Tuning an Antibody Fv Against a Bacterial Recombinase Family Protein

The binder, an antibody Fv, covered a largely helical surface of a bacterial recombinase family protein, where charged side chains lay beside nonpolar ones. All structures were computed, and the effect of each change was inferred from the modelled interface rather than measured.

Target sequence: MADTKSSRVIGYACEDEEIALQVDALRNEGVSIIYMEKNDDLDLRPELDRCLASLTDGDTLIVYGIDRIAKSVRDFITVAVMASGLGASIRSLTQPVDTSGPAGALLVKVLKEVVALEERTLNGPLTERAVS

Starting design: VH: DVQLQESGPSLVKPSQTLSLTCSVTGDSLLVYMLSWIRKFPGNRLEYMGYVRGDGSAYYNPSLKSRISITRDTSKNQYYLDLNSVTTEDTATYYCANFAGEYWGQGTLVTVSA VL: DIVLTQSPATLSVTPGNSVSLSCRASQSIGEELHWYQQKSHESPRLLIKFASTLQSGIPSRFSGSGSGTDFTLSINSVETEDFGMYFCQQMRQMPFTFGGGTKLEIK

Co-folded model of the target and the binder:
């Protein structure tokens, strides 16, 4: 068709004790598709990996909570920055996390600086001559 | 914009470990998940596995326990270790982001005595 | 493992003609089928993901269709730069297998 920019609203949910809450909340947001993680043992999340790989310019990924897409602060920052770099945004239904719009752009910019700070402290003054 | 480049030895002896590095430059945070793929003589491609930004790795079952894919985020580098190689591991090795949008140039690794 | 069978193995074509390349999966993979081009001495280049989504920078003469087990890559009015190998890959389940390839060559 004529419009090349995506505008999908995509959901991701984990099959856990709260699956009904997640699905209901995502459907209330009008998502076009829900990626459903069905095998969560041993920390395998192939549906999340495929969901993240499908993101493109204009997409919005909605999750019930950010703990559904990240196991750590750095993990979340990396996912958010990657999505923003692809033109996509991430929104949580249970936390005030939304990377769209001017406030979201500022949030992503701050997160990029936090990652950069972390990298400097890992390569910090104790090894200044050995910086890679 | 993202660039990937493989590096490592071009010749490895049977029974040794093949070790390769993938270096990521440019907008490196766009590479959240990184894959290793190899191309055998005869144009057969094999997906070897991938590693996520959190360090979790997922492997082709045919490579069982002899493969390891790891990363060092401070260096923007990803590593492939393939243990106990044989001549059947001779291939061109590529790194690529999981979605397949960015690929390295590939490095030919020959396994011979 | 999901086996992808590509046909024909070799396709000879005169520039300007249109061609279709086939990829068939041994079991349903929905739409999780990607197409790559690989020219001599180059890395694979993603053309189409999810069966029909044309990637940025890929000429509009490329298109993809299909779902389930039968997939087609179409090239309308082949140009000299299109010659090379074409591979399909499924991303439904690990291992993410590739087809054996179709060689598109000048007639």

Residues were numbered sequentially along each chain, not by an antibody convention. Binder residues are marked heavy-chain or light-chain, and all others belong to the target. At the start, heavy-chain CDR-H1 lay over the helix bearing Asp75, Thr78, Val79, Val81 and Met82. CDR-H2 and CDR-H3 met Asp49, while the light chain reached Arg50, Ala53 and Ser54.

The first mutant combined heavy-chain L30I with light-chain K49N. Should these be adopted, the prediction ran, the target would be held far more weakly. Heavy-chain Leu30 had rested on Met82 and Gly85, and light-chain Lys49, a framework residue, had hydrogen-bonded to the Ala53 backbone. The mutant could not be placed reliably on the target. Isoleucine's branching or asparagine's shorter reach might have been responsible, and both changes were dropped.

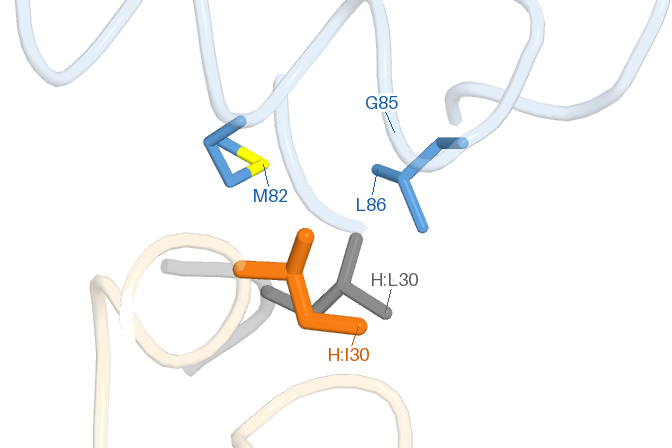
Heavy-chain L30I near Met82, Gly85 and Leu86, with the old side chain gray, the new one orange and target residues blue. Dashes in these pictures mark polar contacts in a single prediction; the text counts only contacts that most of the models share.

With light-chain M91W in place, the binder appeared in the model to match the best design so far. The CDR-L3 methionine had only grazed Arg50, whereas tryptophan packed against it and added a hydrogen bond involving the backbone. The closer contact brought no evident benefit, and methionine stayed.

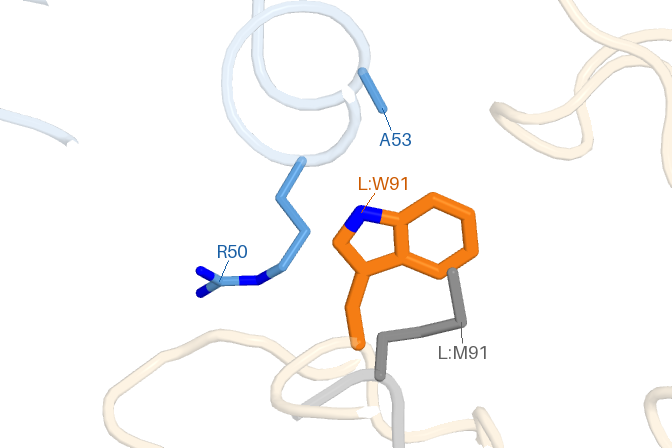
Light-chain M91W beside Arg50 and Ala53.

With heavy-chain Y58W and light-chain M91F in place, predicted binding rose. In CDR-H2, tryptophan kept the tyrosine's packing on Leu44 but lost its hydrogen bond to the Asp43 backbone. Light-chain Phe91 lay against Ala53 and made a backbone hydrogen bond with Arg50, while light-chain Met94 and Phe96 gained contact with Pro46 and Arg50, respectively. Broader nonpolar packing may have outweighed the lost bond, though neither change could be credited alone. Both were carried forward.

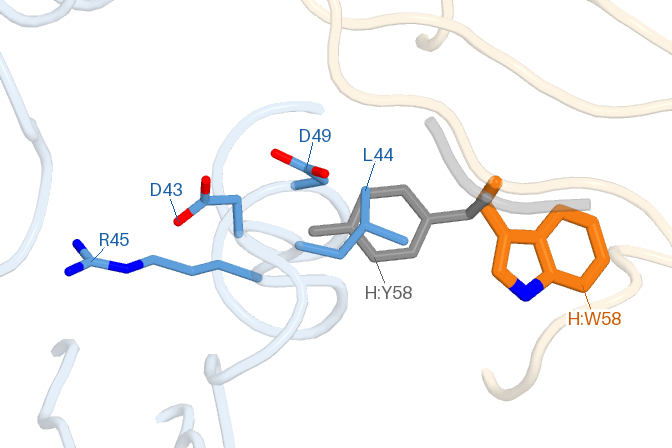
Heavy-chain Y58W among Asp43, Leu44, Arg45 and Asp49.

Heavy-chain S56K and light-chain E32I were examined next. Computed binding was greatly diminished by them. The CDR-H2 serine had merely brushed Asp43 and Leu44, but the CDR-L1 glutamate had formed a salt bridge with Arg50, which isoleucine could not replace. That loss was a plausible cause, as was the bulky new lysine. No dependable arrangement of the complex emerged, and the pair was discarded.

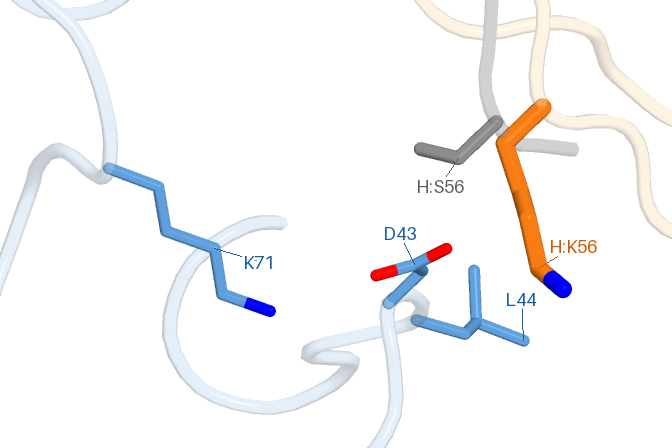
Heavy-chain S56K near Asp43, Leu44 and Lys71.

Were heavy-chain G55N and F98T adopted, the target was expected to be held about as tightly as before. Position 55 in CDR-H2 made no lasting contact with either residue. In CDR-H3, phenylalanine had covered Asp49 and Ala53, while threonine scarcely reached Ala53. Heavy-chain Tyr32 gained packing on Leu52 and heavy-chain Arg52 bonded to the Leu44 backbone, although heavy-chain Met33 left Met82. Gains and losses seemed to balance, and neither change was kept.

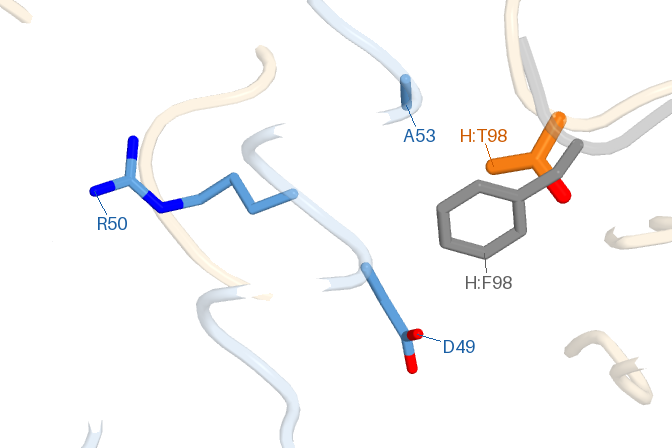
Heavy-chain F98T beside Asp49, Arg50 and Ala53.

Carrying light-chain F96D, the modelled binder appeared to fall far short of the best design so far. The CDR-L3 phenylalanine had packed on Arg50. Aspartate might have seemed a natural partner for arginine, yet no convincing complex was obtained. Burying a charge where the two antibody chains usually meet, and not far from Asp49, was probably costly. Phenylalanine remained.

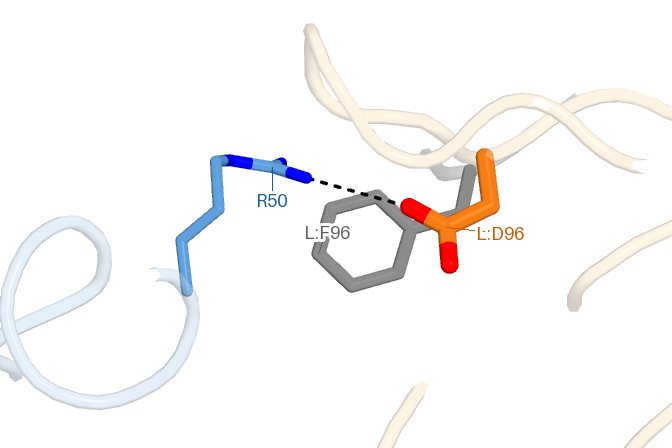
Light-chain F96D beside Arg50.

With heavy-chain D27K and light-chain F91L in place, predicted binding fell sharply. Heavy-chain Asp27 in CDR-H1 had formed a salt bridge with Lys112, so lysine would have turned attraction into repulsion. Leucine also removed the ring that lay on Ala53. The binder's position became too uncertain to trace new contacts, and both changes were rejected without the blame being settled.

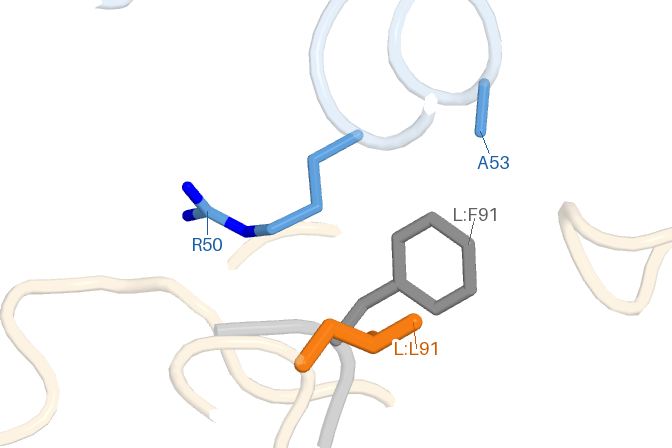
Light-chain F91L beside Arg50 and Ala53.

The next mutant carried heavy-chain L30R and Y32E, both in CDR-H1. Modelled binding was diminished by them. Arginine preserved the leucine's contact with Gly85 and added a hydrogen bond to its backbone. However, the tyrosine had bonded to Asp75 and packed on Thr78, Val79 and Met82, and glutamate retained only Met82. Light-chain Phe96 also lost Arg50. A carboxylate was likely a poor substitute on this nonpolar patch with an acidic edge, and the pair was set aside.

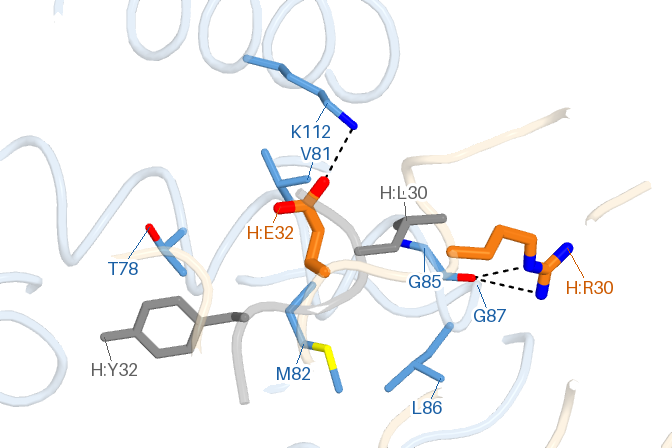
Heavy-chain Y32E and L30R near Thr78, Val81, Met82, Gly85, Leu86 and Lys112.

Should light-chain F50N be adopted, the model indicated, the target would be held more tightly. The CDR-L2 phenylalanine had simply leaned on Ser54, whereas asparagine also hydrogen-bonded to its backbone. Light-chain His34 gained a bond to the Ala53 backbone, and heavy-chain Ala99 and Glu101 reached Leu86, while heavy-chain Ala99 left Ala53 and light-chain Phe96 left Arg50. A small amide probably suited the exposed backbone at this helix end better than a ring. The change was kept.

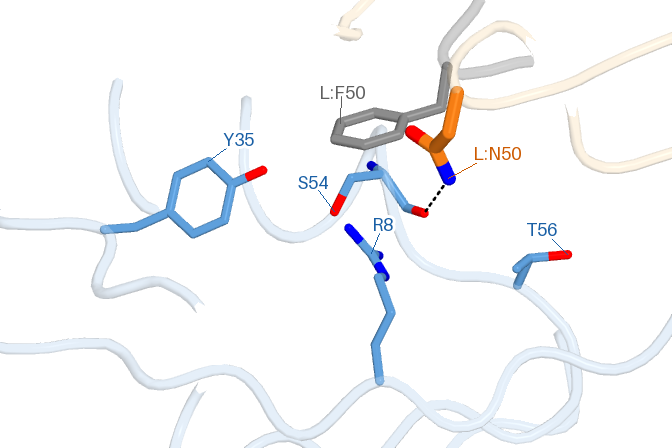
Light-chain F50N among Arg8, Tyr35, Ser54 and Thr56.

With light-chain L54Q, the binder appeared by computation to equal the best design so far. The CDR-L2 leucine had touched Thr4, and glutamine found no steady partner. Heavy-chain Asp54 lost a salt bridge with Lys71 and sat close to the like-charged Asp75. These peripheral contacts seemed to matter little, and the change was not taken up.

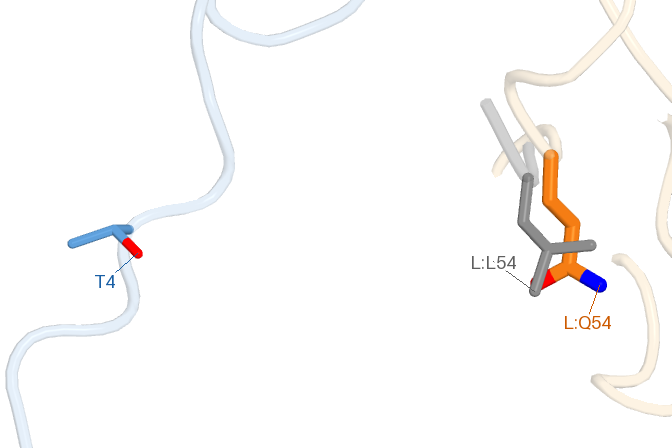
Light-chain L54Q near Thr4.

With heavy-chain Y50R in place, predicted binding rose. The CDR-H2 tyrosine had packed on Asp49 and hydrogen-bonded to it. Arginine instead formed a salt bridge with Asp49 and bonded to the Leu44 backbone. Heavy-chain Arg52 and Asp54 now lay near like charges, Arg45 and Asp75 respectively, and packing on Leu86 and Pro46 was reduced. Charge pairing at Asp49 apparently outweighed these costs, and the arginine was carried forward.

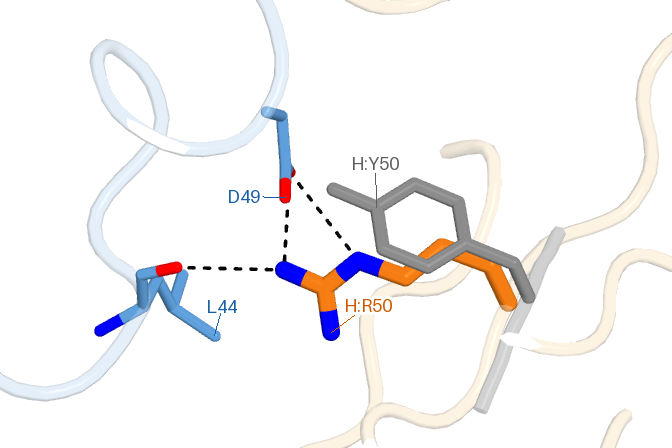
Heavy-chain Y50R beside Leu44 and Asp49.

Light-chain K49Y was then examined. Computed binding was severely diminished by it. The framework lysine had by now been bonding to the Leu55 backbone, and with tyrosine no trustworthy complex formed. Together with the earlier mutant bearing asparagine here, this suggested a need for a long, flexible, positively charged donor. Lysine was retained.

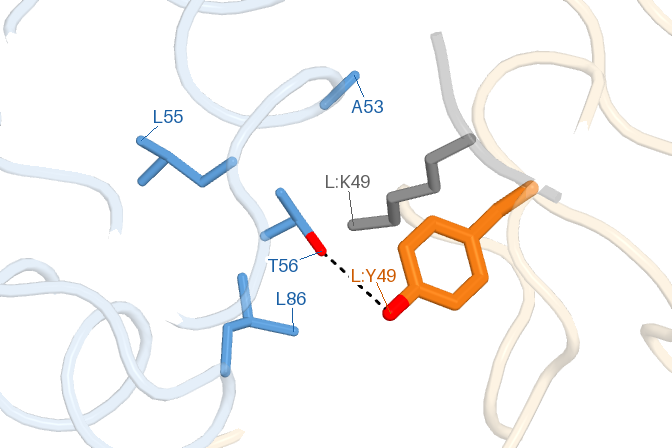
Light-chain K49Y among Ala53, Leu55, Thr56 and Leu86.

Were heavy-chain F98S and light-chain L54I adopted, the target was predicted to be held more tightly. Serine gave up the phenylalanine's packing on Asp49 and Ala53 and only skimmed Leu52 and Ala53. The light-chain leucine had grazed Asp3, and isoleucine made no stable contact. Elsewhere, heavy-chain Met33 settled on Asp49 and heavy-chain Ala99 regained Leu86. Removing the ring may have let its neighbours approach, but the earlier threonine mutant had shown no gain, and the contacts left the cause unresolved. Both changes were kept.

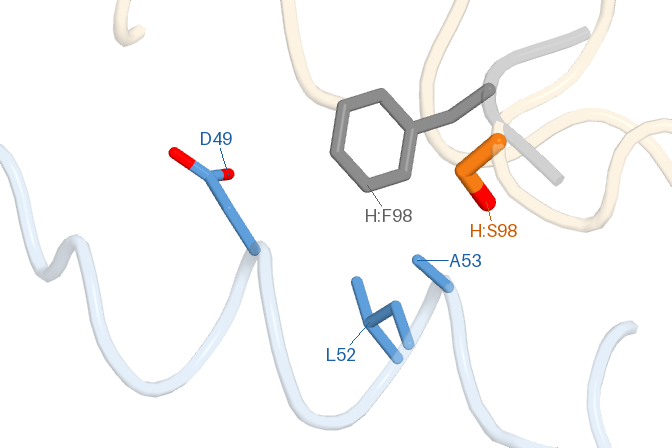
Heavy-chain F98S beside Asp49, Leu52 and Ala53.

With light-chain S56T and F91W in place, the binder appeared in the prediction to match the best design so far. In CDR-L2, threonine lightly touched Asp57, where serine had had no partner. Tryptophan kept the phenylalanine's contact with Ala53 but lost Ser54. Heavy-chain Arg50 added packing on Asp49, and heavy-chain Ala99 moved from Leu86 to Ala53. The larger ring again seemed merely tolerated, and neither change was adopted.

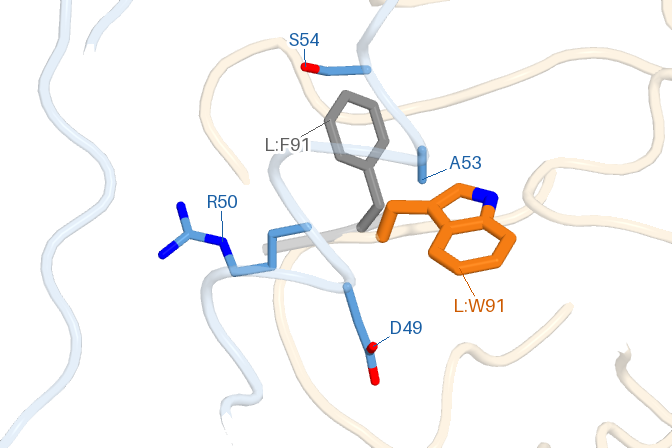
Light-chain F91W among Asp49, Arg50, Ala53 and Ser54.

The best design overall carried heavy-chain Y50R, Y58W and F98S with light-chain F50N, L54I and M91F. Its interface was modelled with confidence, and it was predicted to bind far better than the starting design.

Final design: VH: DVQLQESGPSLVKPSQTLSLTCSVTGDSLLVYMLSWIRKFPGNRLEYMGRVRGDGSAWYNPSLKSRISITRDTSKNQYYLDLNSVTTEDTATYYCANSAGEYWGQGTLVTVSA VL: DIVLTQSPATLSVTPGNSVSLSCRASQSIGEELHWYQQKSHESPRLLIKNASTIQSGIPSRFSGSGSGTDFTLSINSVETEDFGMYFCQQFRQMPFTFGGGTKLEIK

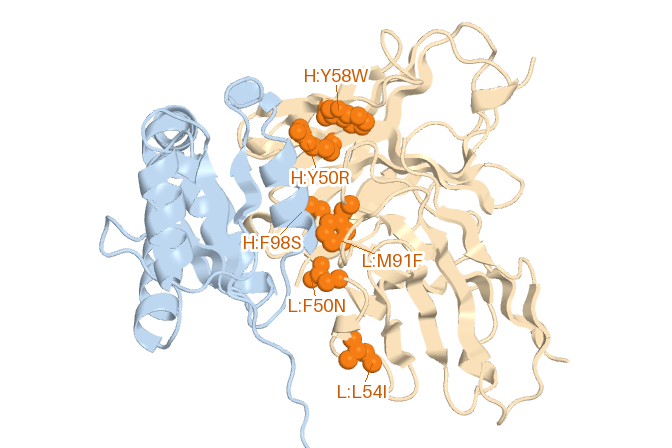
The final complex, with the target pale blue, the binder pale orange and side chains that differ from the start as orange spheres.

The predictions favored a binder that met Asp49 with arginines at heavy-chain 50 and 52, and that offered the backbone from Ala53 to Leu55 hydrogen-bond donors: light-chain His34, Asn50 and Lys49. They also favored heavy-chain Tyr32 across the patch from Asp75 to Met82, and phenylalanines at light-chain 91 and 96. Acids at light-chain 32 and heavy-chain 27, facing Arg50 and Lys112, seemed worth keeping, although each was changed only alongside another residue. Heavy-chain 98 could be small, and light-chain 54 tolerated variety. The clearest changes to avoid were tyrosine at light-chain 49 and aspartate at light-chain 96, with an acid at heavy-chain 32 also suspect.